Client: One helical leucine on the target meets all three CDR loops of this nanobody. What surrounds it? The target is an insertion element IS402-like domain-containing protein from Candidatus Roizmanbacteria.

Target: MYDITKLVSKKVFEKLIKLLPTPKQQRRGRKRIGKKALLNGILQVLVNGVVWRKVTYCGCGYASCWRYFQELQRRGKLKLI

Starting nanobody: QVQLVESGGGLVQAGGSLRLSCAASGLPSDEGIYGWFRQAPGKEREFVAAIIFGLVTSYADSVKGRFTISRDNSKNTQYLQMNSLKPEDTAVYYCAARALGRGGPGGARSYWGQGTQVTVSS

The two are predicted to dock like this:
Amino acid sequence: MYDITKLVSKKVFEKLIKLLPTPKQQRRGRKRIGKKALLNGILQVLVNGVVWRKVTYCGCGYASCWRYFQELQRRGKLKLI
Amino acid sequence: QVQLVESGGGLVQAGGSLRLSCAASGLPSDEGIYGWFRQAPGKEREFVAAIIFGLVTSYADSVKGRFTISRDNSKNTQYLQMNSLKPEDTAVYYCAARALGRGGPGGARSYWGQGTQVTVSS
Repeated sequence: MYDITKLVSKKVFEKLIKLLPTPKQQRRGRKRIGKKALLNGILQVLVNGVVWRKVTYCGCGYASCWRYFQELQRRGKLKLI
Repeated sequence: QVQLVESGGGLVQAGGSLRLSCAASGLPSDEGIYGWFRQAPGKEREFVAAIIFGLVTSYADSVKGRFTISRDNSKNTQYLQMNSLKPEDTAVYYCAARALGRGGPGGARSYWGQGTQVTVSS
């Protein structure tokens, strides 16, 4: 039985990484947080149903993943124009 | 409260085209995973096409090159353009969305439409 959540395969993940915009991130502290880590956190929520506060492995905590998702929502609308 | 409504189904001859629409209302967020599934009589529901974040498309092998999924976030509507239709494409087509809550319990939810019949005659 097909579930829409199974549609994000490894190949889809890699394509998303190449097409997604560069996150607006501060580099202060540790290394700059890459799209791969941020997308992984977002997909924990979107695909696996994890609540934002319980997202693991994001490189800096869940807030950066949440903030990047909010930015994608705004950019998604603008890119469609 | 969340509704996904399919339209554009009908009867068409083999080799013909149809364009399905799925209008959504009440979705908690604009970005997510959007897709089309179909179910023929006596068979399990199968994946047809998906568009992820409006950027990446994915298709079942049986429809690649013939079907195109697209989405207009400003209208909360997704489309499935079906060309070169074959009798084996006959099925009820369902649109689906996987979207994140803005201020809800924080998890994503899957939403399904009621389905629209597509019949392809030879």

Consultant: That is target L46, counting sequentially along each chain rather than by an antibody scheme. It belongs to a largely hydrophobic surface that includes I4, L7, L16 and F69, with polar Q73 and K77 alongside. Binder I33, F53, R98 and A108 all rest against it. Every structure and binding change here is computed, not measured.

Client: Could you tell me whether the binder edit L55F is likely to hurt the interaction?

Consultant: Yes, it is predicted to hurt. In CDR2, L55 lies against target L19 and L20, whereas the mutant cannot be placed reliably on the target. A rigid ring may fit those leucines less well than a branched chain does. The starting design remains the current lead.

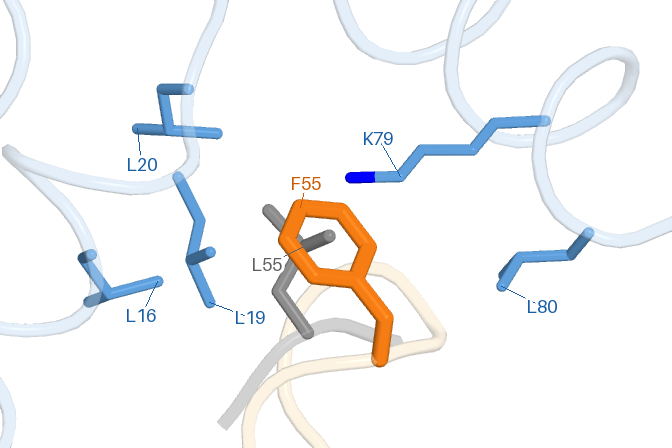
Binder edit L55F, with the old side chain gray, the new one orange, and target L16, L19, L20, K79 and L80 blue. Here and below, any dashes link polar atoms that lie close in one sampled model; the text follows the consensus of the predictions, so the two can differ.

Client: Is binding enhanced in the R98V mutant?

Consultant: No, predicted binding is diminished. R98 in CDR3 contacts target I4 and L46 and hydrogen-bonds to the L46 backbone. With valine, no dependable pose emerges. Its short side chain cannot donate a hydrogen bond, which plausibly contributes to the loss.

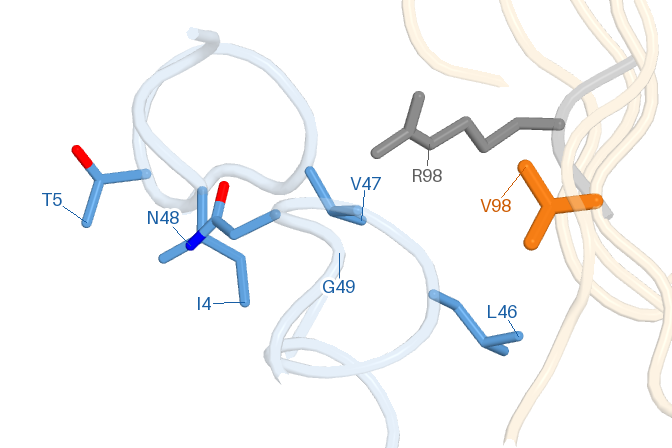
R98V beside target I4, T5, L46 and V47.

Client: Is G104P likely to make the binder stickier?

Consultant: Yes, it is predicted to be stickier, and this mutant becomes the current lead. G104 in CDR3 has no consistent partner, while proline settles against target Y62 and W66. In CDR1, S29 also gains contact with target F69, and D30 gains a backbone hydrogen bond with target Q73. Proline rings pair well with aromatic faces, and a stiffer loop may help too.

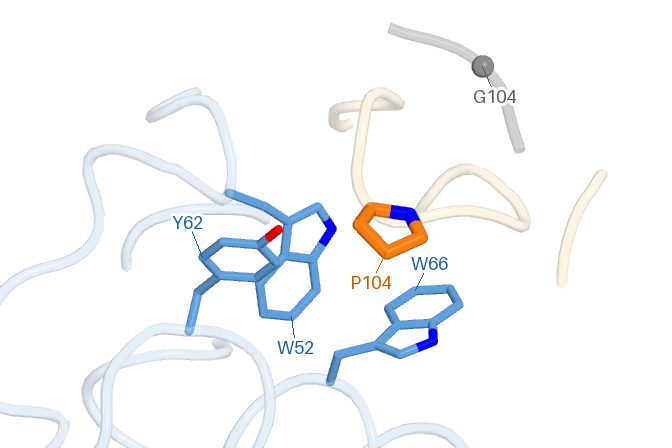
G104P with target W52, Y62 and W66, the old binder laid onto the new pose.

Client: Rate I52L: helps, hurts, or neutral?

Consultant: It hurts, by prediction. Either side chain at this CDR2 position touches target L16. Binder F53 picks up target L72, but binder D30 loses its backbone bond with target Q73. Moving the branch point may nudge the fit, though the local contacts don't explain the decline.

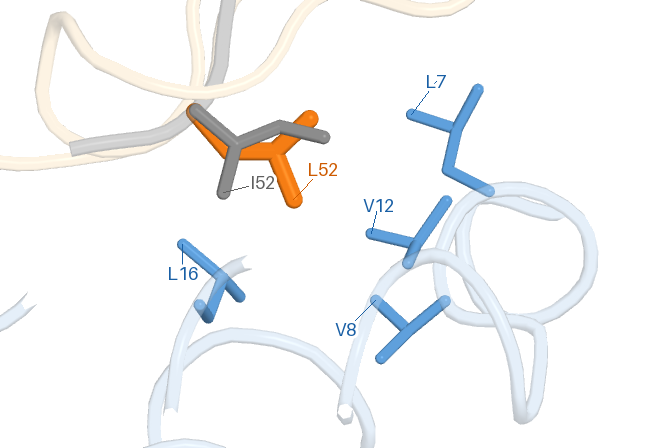
I52L among target L7, V8, V12 and L16.

Client: True or false: the A50L mutant binds less tightly than the current lead.

Consultant: False; computed binding is roughly equal. Alanine and leucine both meet target L7 from this CDR2 position. Binder F53 adds target L20 and binder P104 adds target W52, without a net benefit. There seems to be room for the extra bulk, but the current lead keeps alanine.

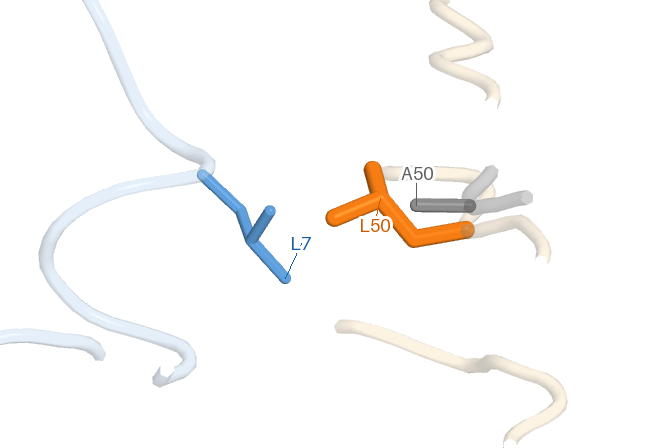
A50L next to target L7.

Client: What's the binding outcome of A108Y?

Consultant: A large predicted reduction. A108 in CDR3 tucks its methyl group against target L46, and the tyrosine mutant has no convincing bound arrangement. The space is probably too tight for an aromatic ring.

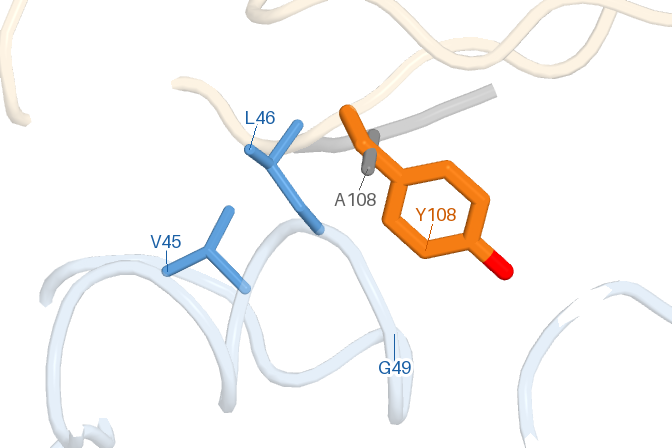
A108Y with target V45, L46 and G49.

Client: Is G32R likely to hurt the interaction?

Consultant: Yes, it is expected to. G32 in CDR1 only grazes target L46, and arginine finds no lasting partner. Binder S29, D30 and I33 lose their respective links to target F69, Q73 and I4. Binder E31 reaches target L72 and binder S58 bonds to the target L7 backbone, apparently without compensating. The loop may need glycine's small size or flexibility.

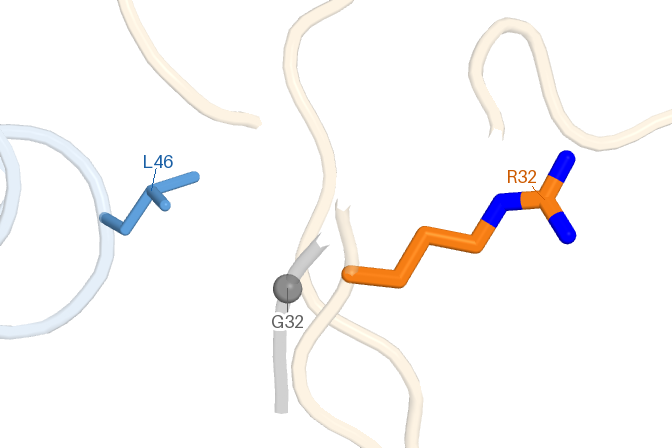
G32R near target L46.

Client: Does I33L enhance binding?

Consultant: No, modelled binding is diminished. In the current lead, I33 of CDR1 spans target I4, V8 and L46. Leucine keeps L46 but trades the others for V47. Its CDR1 neighbours lose their contacts with target F69 and the backbone bond with Q73, although binder N73 gains target L80 and binder A108 gains target V45. The two side chains are isomers, so shape is the likely cause.

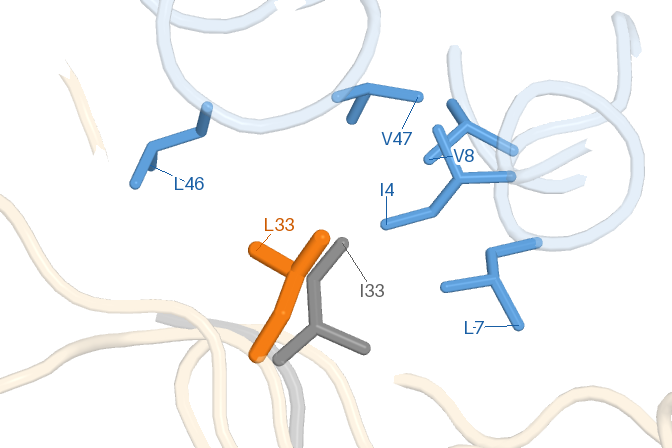
I33L among target I4, L7, V8, L46 and V47.

Client: Would F53T make the binder stickier?

Consultant: No, it is predicted to be far less sticky. F53 in CDR2 nestles among target L16, L39, L46 and F69, and with threonine the binder has no trustworthy placement. A small, partly polar side chain presumably leaves that hydrophobic hollow unfilled.

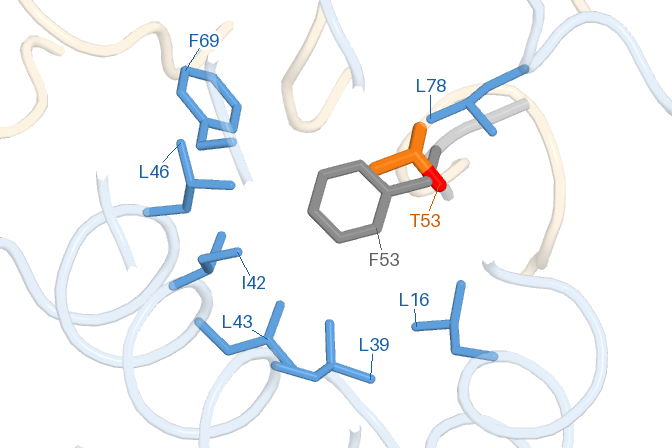
F53T with surrounding target residues including L16, L39, L46 and F69.

Client: How does D30I rate: helpful, harmful or neutral?

Consultant: Helpful in the predictions, so it joins G104P in the current lead. D30 in CDR1 forms a salt bridge with target K77. Isoleucine leans against that lysine instead and keeps the backbone bond with target Q73. Binder E31 shifts its packing from target F69 and Q73 to G76, binder S29 loosens from F69, and binder R98 adds a hydrogen bond to the target V47 backbone. Lysine has a long hydrocarbon stem, and covering it may be worth more than an exposed salt bridge, though the rearrangements could matter as much.

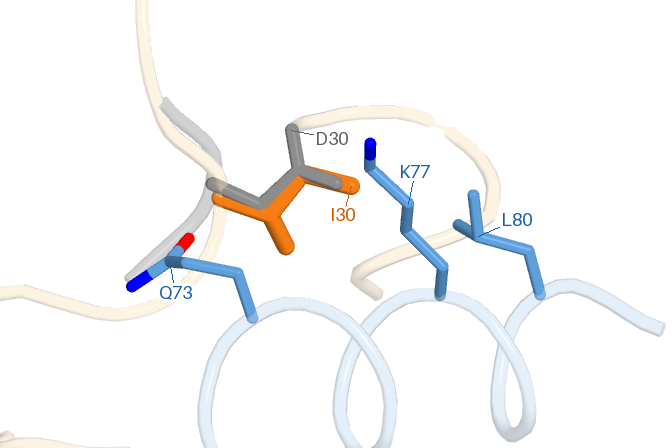
D30I beside target Q73, K77 and L80.

Client: True or false: adding G103S makes the current lead bind less tightly.

Consultant: False; predicted binding is about the same. Neither glycine nor serine at this CDR3 position holds on to the target, which may explain the tolerance. Binder S29 regains target F69 and binder I33 regains target V8, to little effect. The edit is not carried forward.

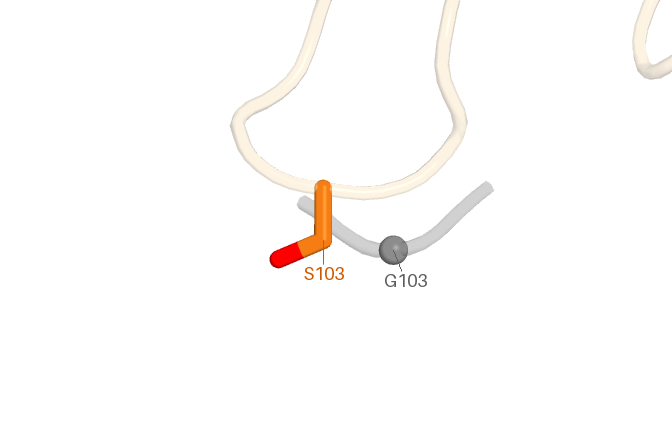
G103S, with no target residue close enough to be drawn.

Client: What happens to binding with S29I?

Consultant: A computed reduction. S29 in CDR1 lightly brushes target F69 and Q73, whereas isoleucine makes no stable contact and the binder shifts position. Binder I30 and E31 lose their backbone bonds with target Q73, and I30 leaves target K77. New contacts from binder E31 to target Q73 and binder F47 to target K6 do not appear to make up for that.

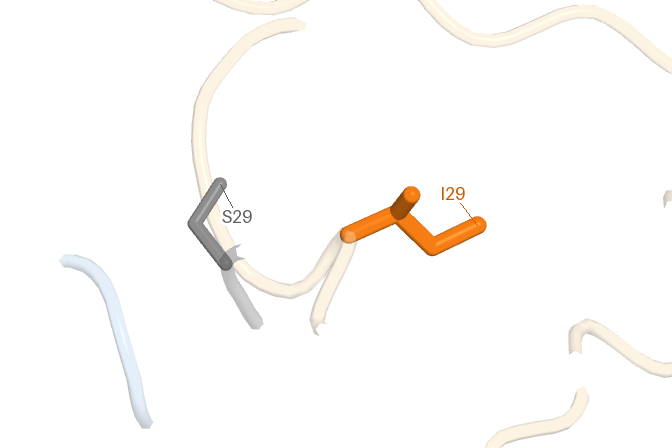
S29I, with the old binder laid onto the new pose and no target residue near enough to draw.

Client: Could you say whether R98H is likely to hurt the interaction?

Consultant: Yes, the prediction is that it hurts. In the current lead, R98 lies along target I4, T5 and L46 and hydrogen-bonds to the backbones of L46 and V47. Histidine preserves all of that except the V47 bond. CDR1 gains some packing, so the shorter reach of histidine is a reasonable suspect.

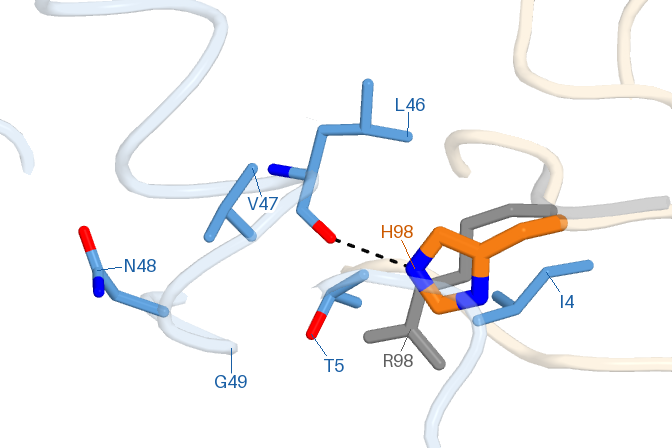
R98H with target I4, T5, L46 and V47.

Client: Is binding enhanced by S29K?

Consultant: No, it is predicted to fall sharply. Serine's light touch on target F69 and Q73 gives way to a lysine with no steady partner. As with isoleucine, binder I30 and E31 lose their backbone bonds with target Q73, and I30 loses target K77, despite gains elsewhere on target L43, W52 and W66. Both larger residues seem to unsettle CDR1, and a positive charge near the target's lysines may add to the cost.

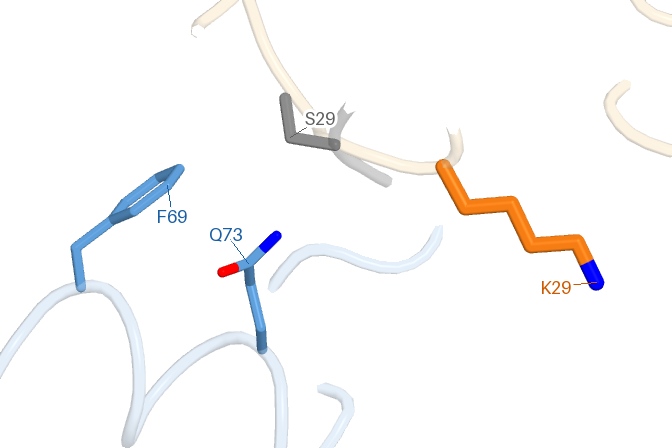
S29K near target F69 and Q73.

Client: Is R98N likely to give a stickier binder?

Consultant: No, it is expected to be less sticky. Asparagine retains the hydrogen bond to the target L46 backbone, but gives up the V47 bond and arginine's packing against I4, T5 and L46. Binder E31 gains target Q73 and binder L100 gains target W52. Still, taken with valine and histidine, this suggests that the position needs both length and hydrogen-bond donors.

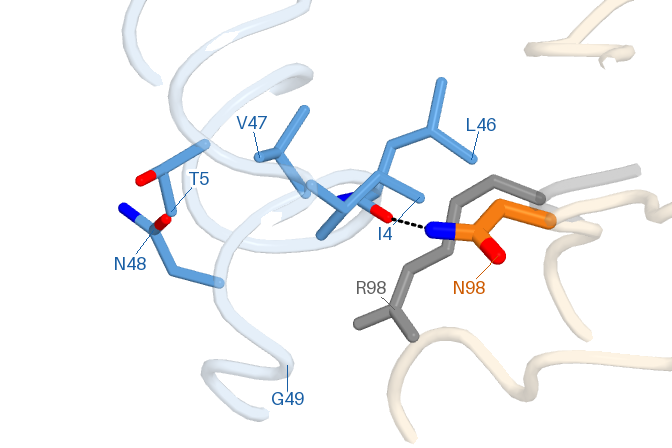
R98N alongside target I4, T5, L46 and V47.

Client: Rate I33V: does it help, hurt or do neither?

Consultant: It hurts predicted binding. I33 sits against target I4 and L46, while valine, a carbon shorter, only skims I4 and L7. Binder R98 also loses its bond to target V47, although binder S29, E31 and L100 gain contacts. With leucine also falling short, both the size and the branching of isoleucine appear to count.

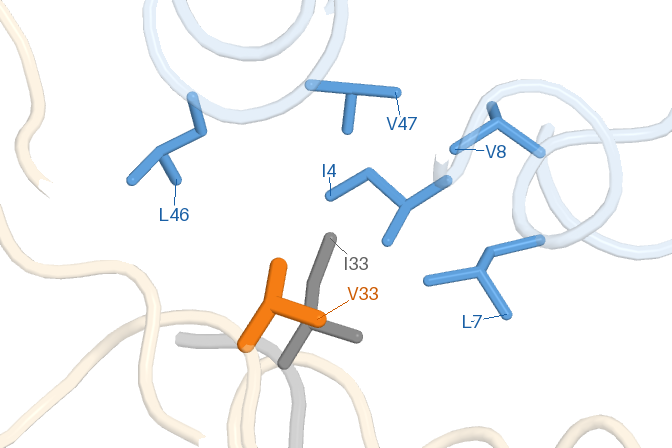
I33V amid target I4, L7, V8, L46 and V47.

Client: True or false: the R102P mutant binds less tightly than the current lead.

Consultant: False; it is predicted to bind more tightly and becomes the current lead. Neither residue at this CDR3 position has a persistent target contact. Further along the loop, however, binder G107 gains a backbone-to-backbone hydrogen bond with target V50. Binder S29 gains target F69 and binder I52 gains target L7, while binder I33 loses target L46. The benefit is probably indirect, with proline favoring a loop shape that suits the target.

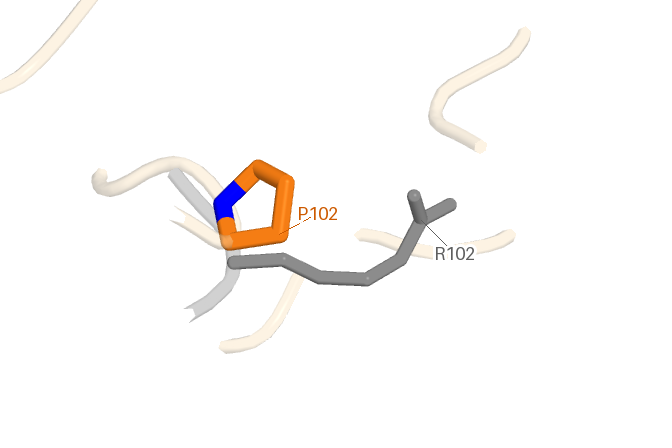
R102P, with no target residue within drawing range.

Client: What's the binding outcome of T57I?

Consultant: A predicted reduction, so threonine stays. Neither side chain at this CDR2 position engages the target steadily. Over in CDR1, I30 and E31 lose their backbone bonds with target Q73 and S29 leaves target F69, while binder E31 and I52 gain packing. The contacts don't reveal how the edit causes this.

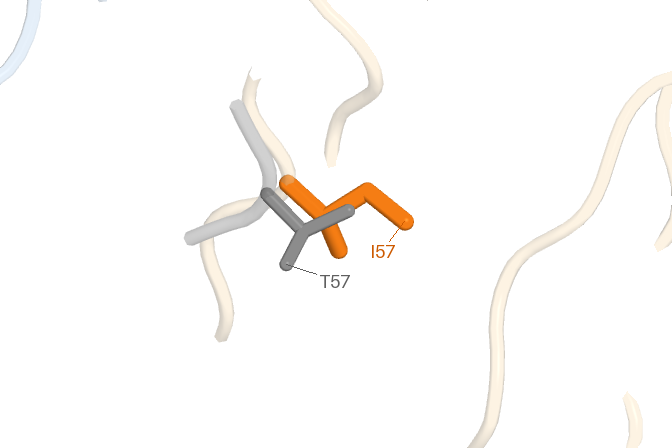
T57I, with no target residue close enough to show.

Client: Which design comes out best overall?

Consultant: The one carrying G104P, D30I and R102P. Its predicted binding is far better than that of the start, with moderate confidence in the modelled interface.

Its sequence is: QVQLVESGGGLVQAGGSLRLSCAASGLPSIEGIYGWFRQAPGKEREFVAAIIFGLVTSYADSVKGRFTISRDNSKNTQYLQMNSLKPEDTAVYYCAARALGPGPPGGARSYWGQGTQVTVSS

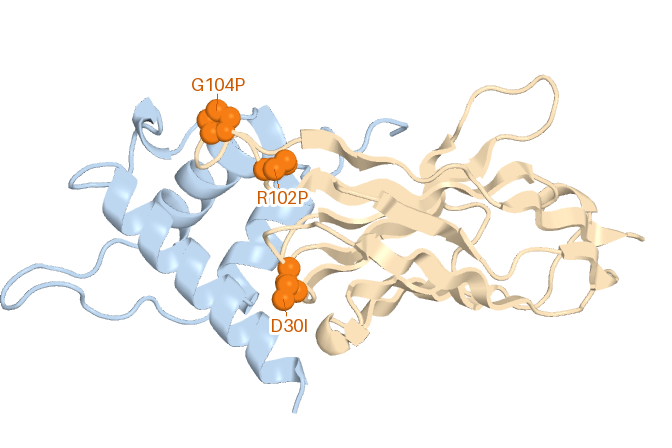
The whole final complex, with the target pale blue, the binder pale orange and the side chains changed by D30I, R102P and G104P as orange spheres.

Client: So what does this target want from a binder?

Consultant: The predictions favor closely fitted hydrophobic side chains. Binder F53 supplies an aromatic ring against target L16, L46 and L72, and binder I33 a beta-branched chain against target I4, L7 and V8. Binder I52 and L55 cover target L16, L19 and L20, while framework F37 and F47, which no mutant probes, cover the target's N-terminal stretch. Beside target L46, the favored binder residues are a small alanine at 108 and an arginine at 98 that reaches the target backbone.

Around that core, the predictions favor isoleucine at binder position 30 against target K77, intact CDR1 backbone bonds with target Q73, and prolines at binder positions 102 and 104. Those prolines may act mainly through loop shape, since P104 no longer shows its aromatic contacts in the final complex, where CDR3 pairs its backbone with target V45, V50 and W52. On the binder, they argue against bulkier residues at 29, 32, 55 and 108, against smaller ones at 53 and 98, and against assuming that modest swaps at 33, 52 or 57 are harmless.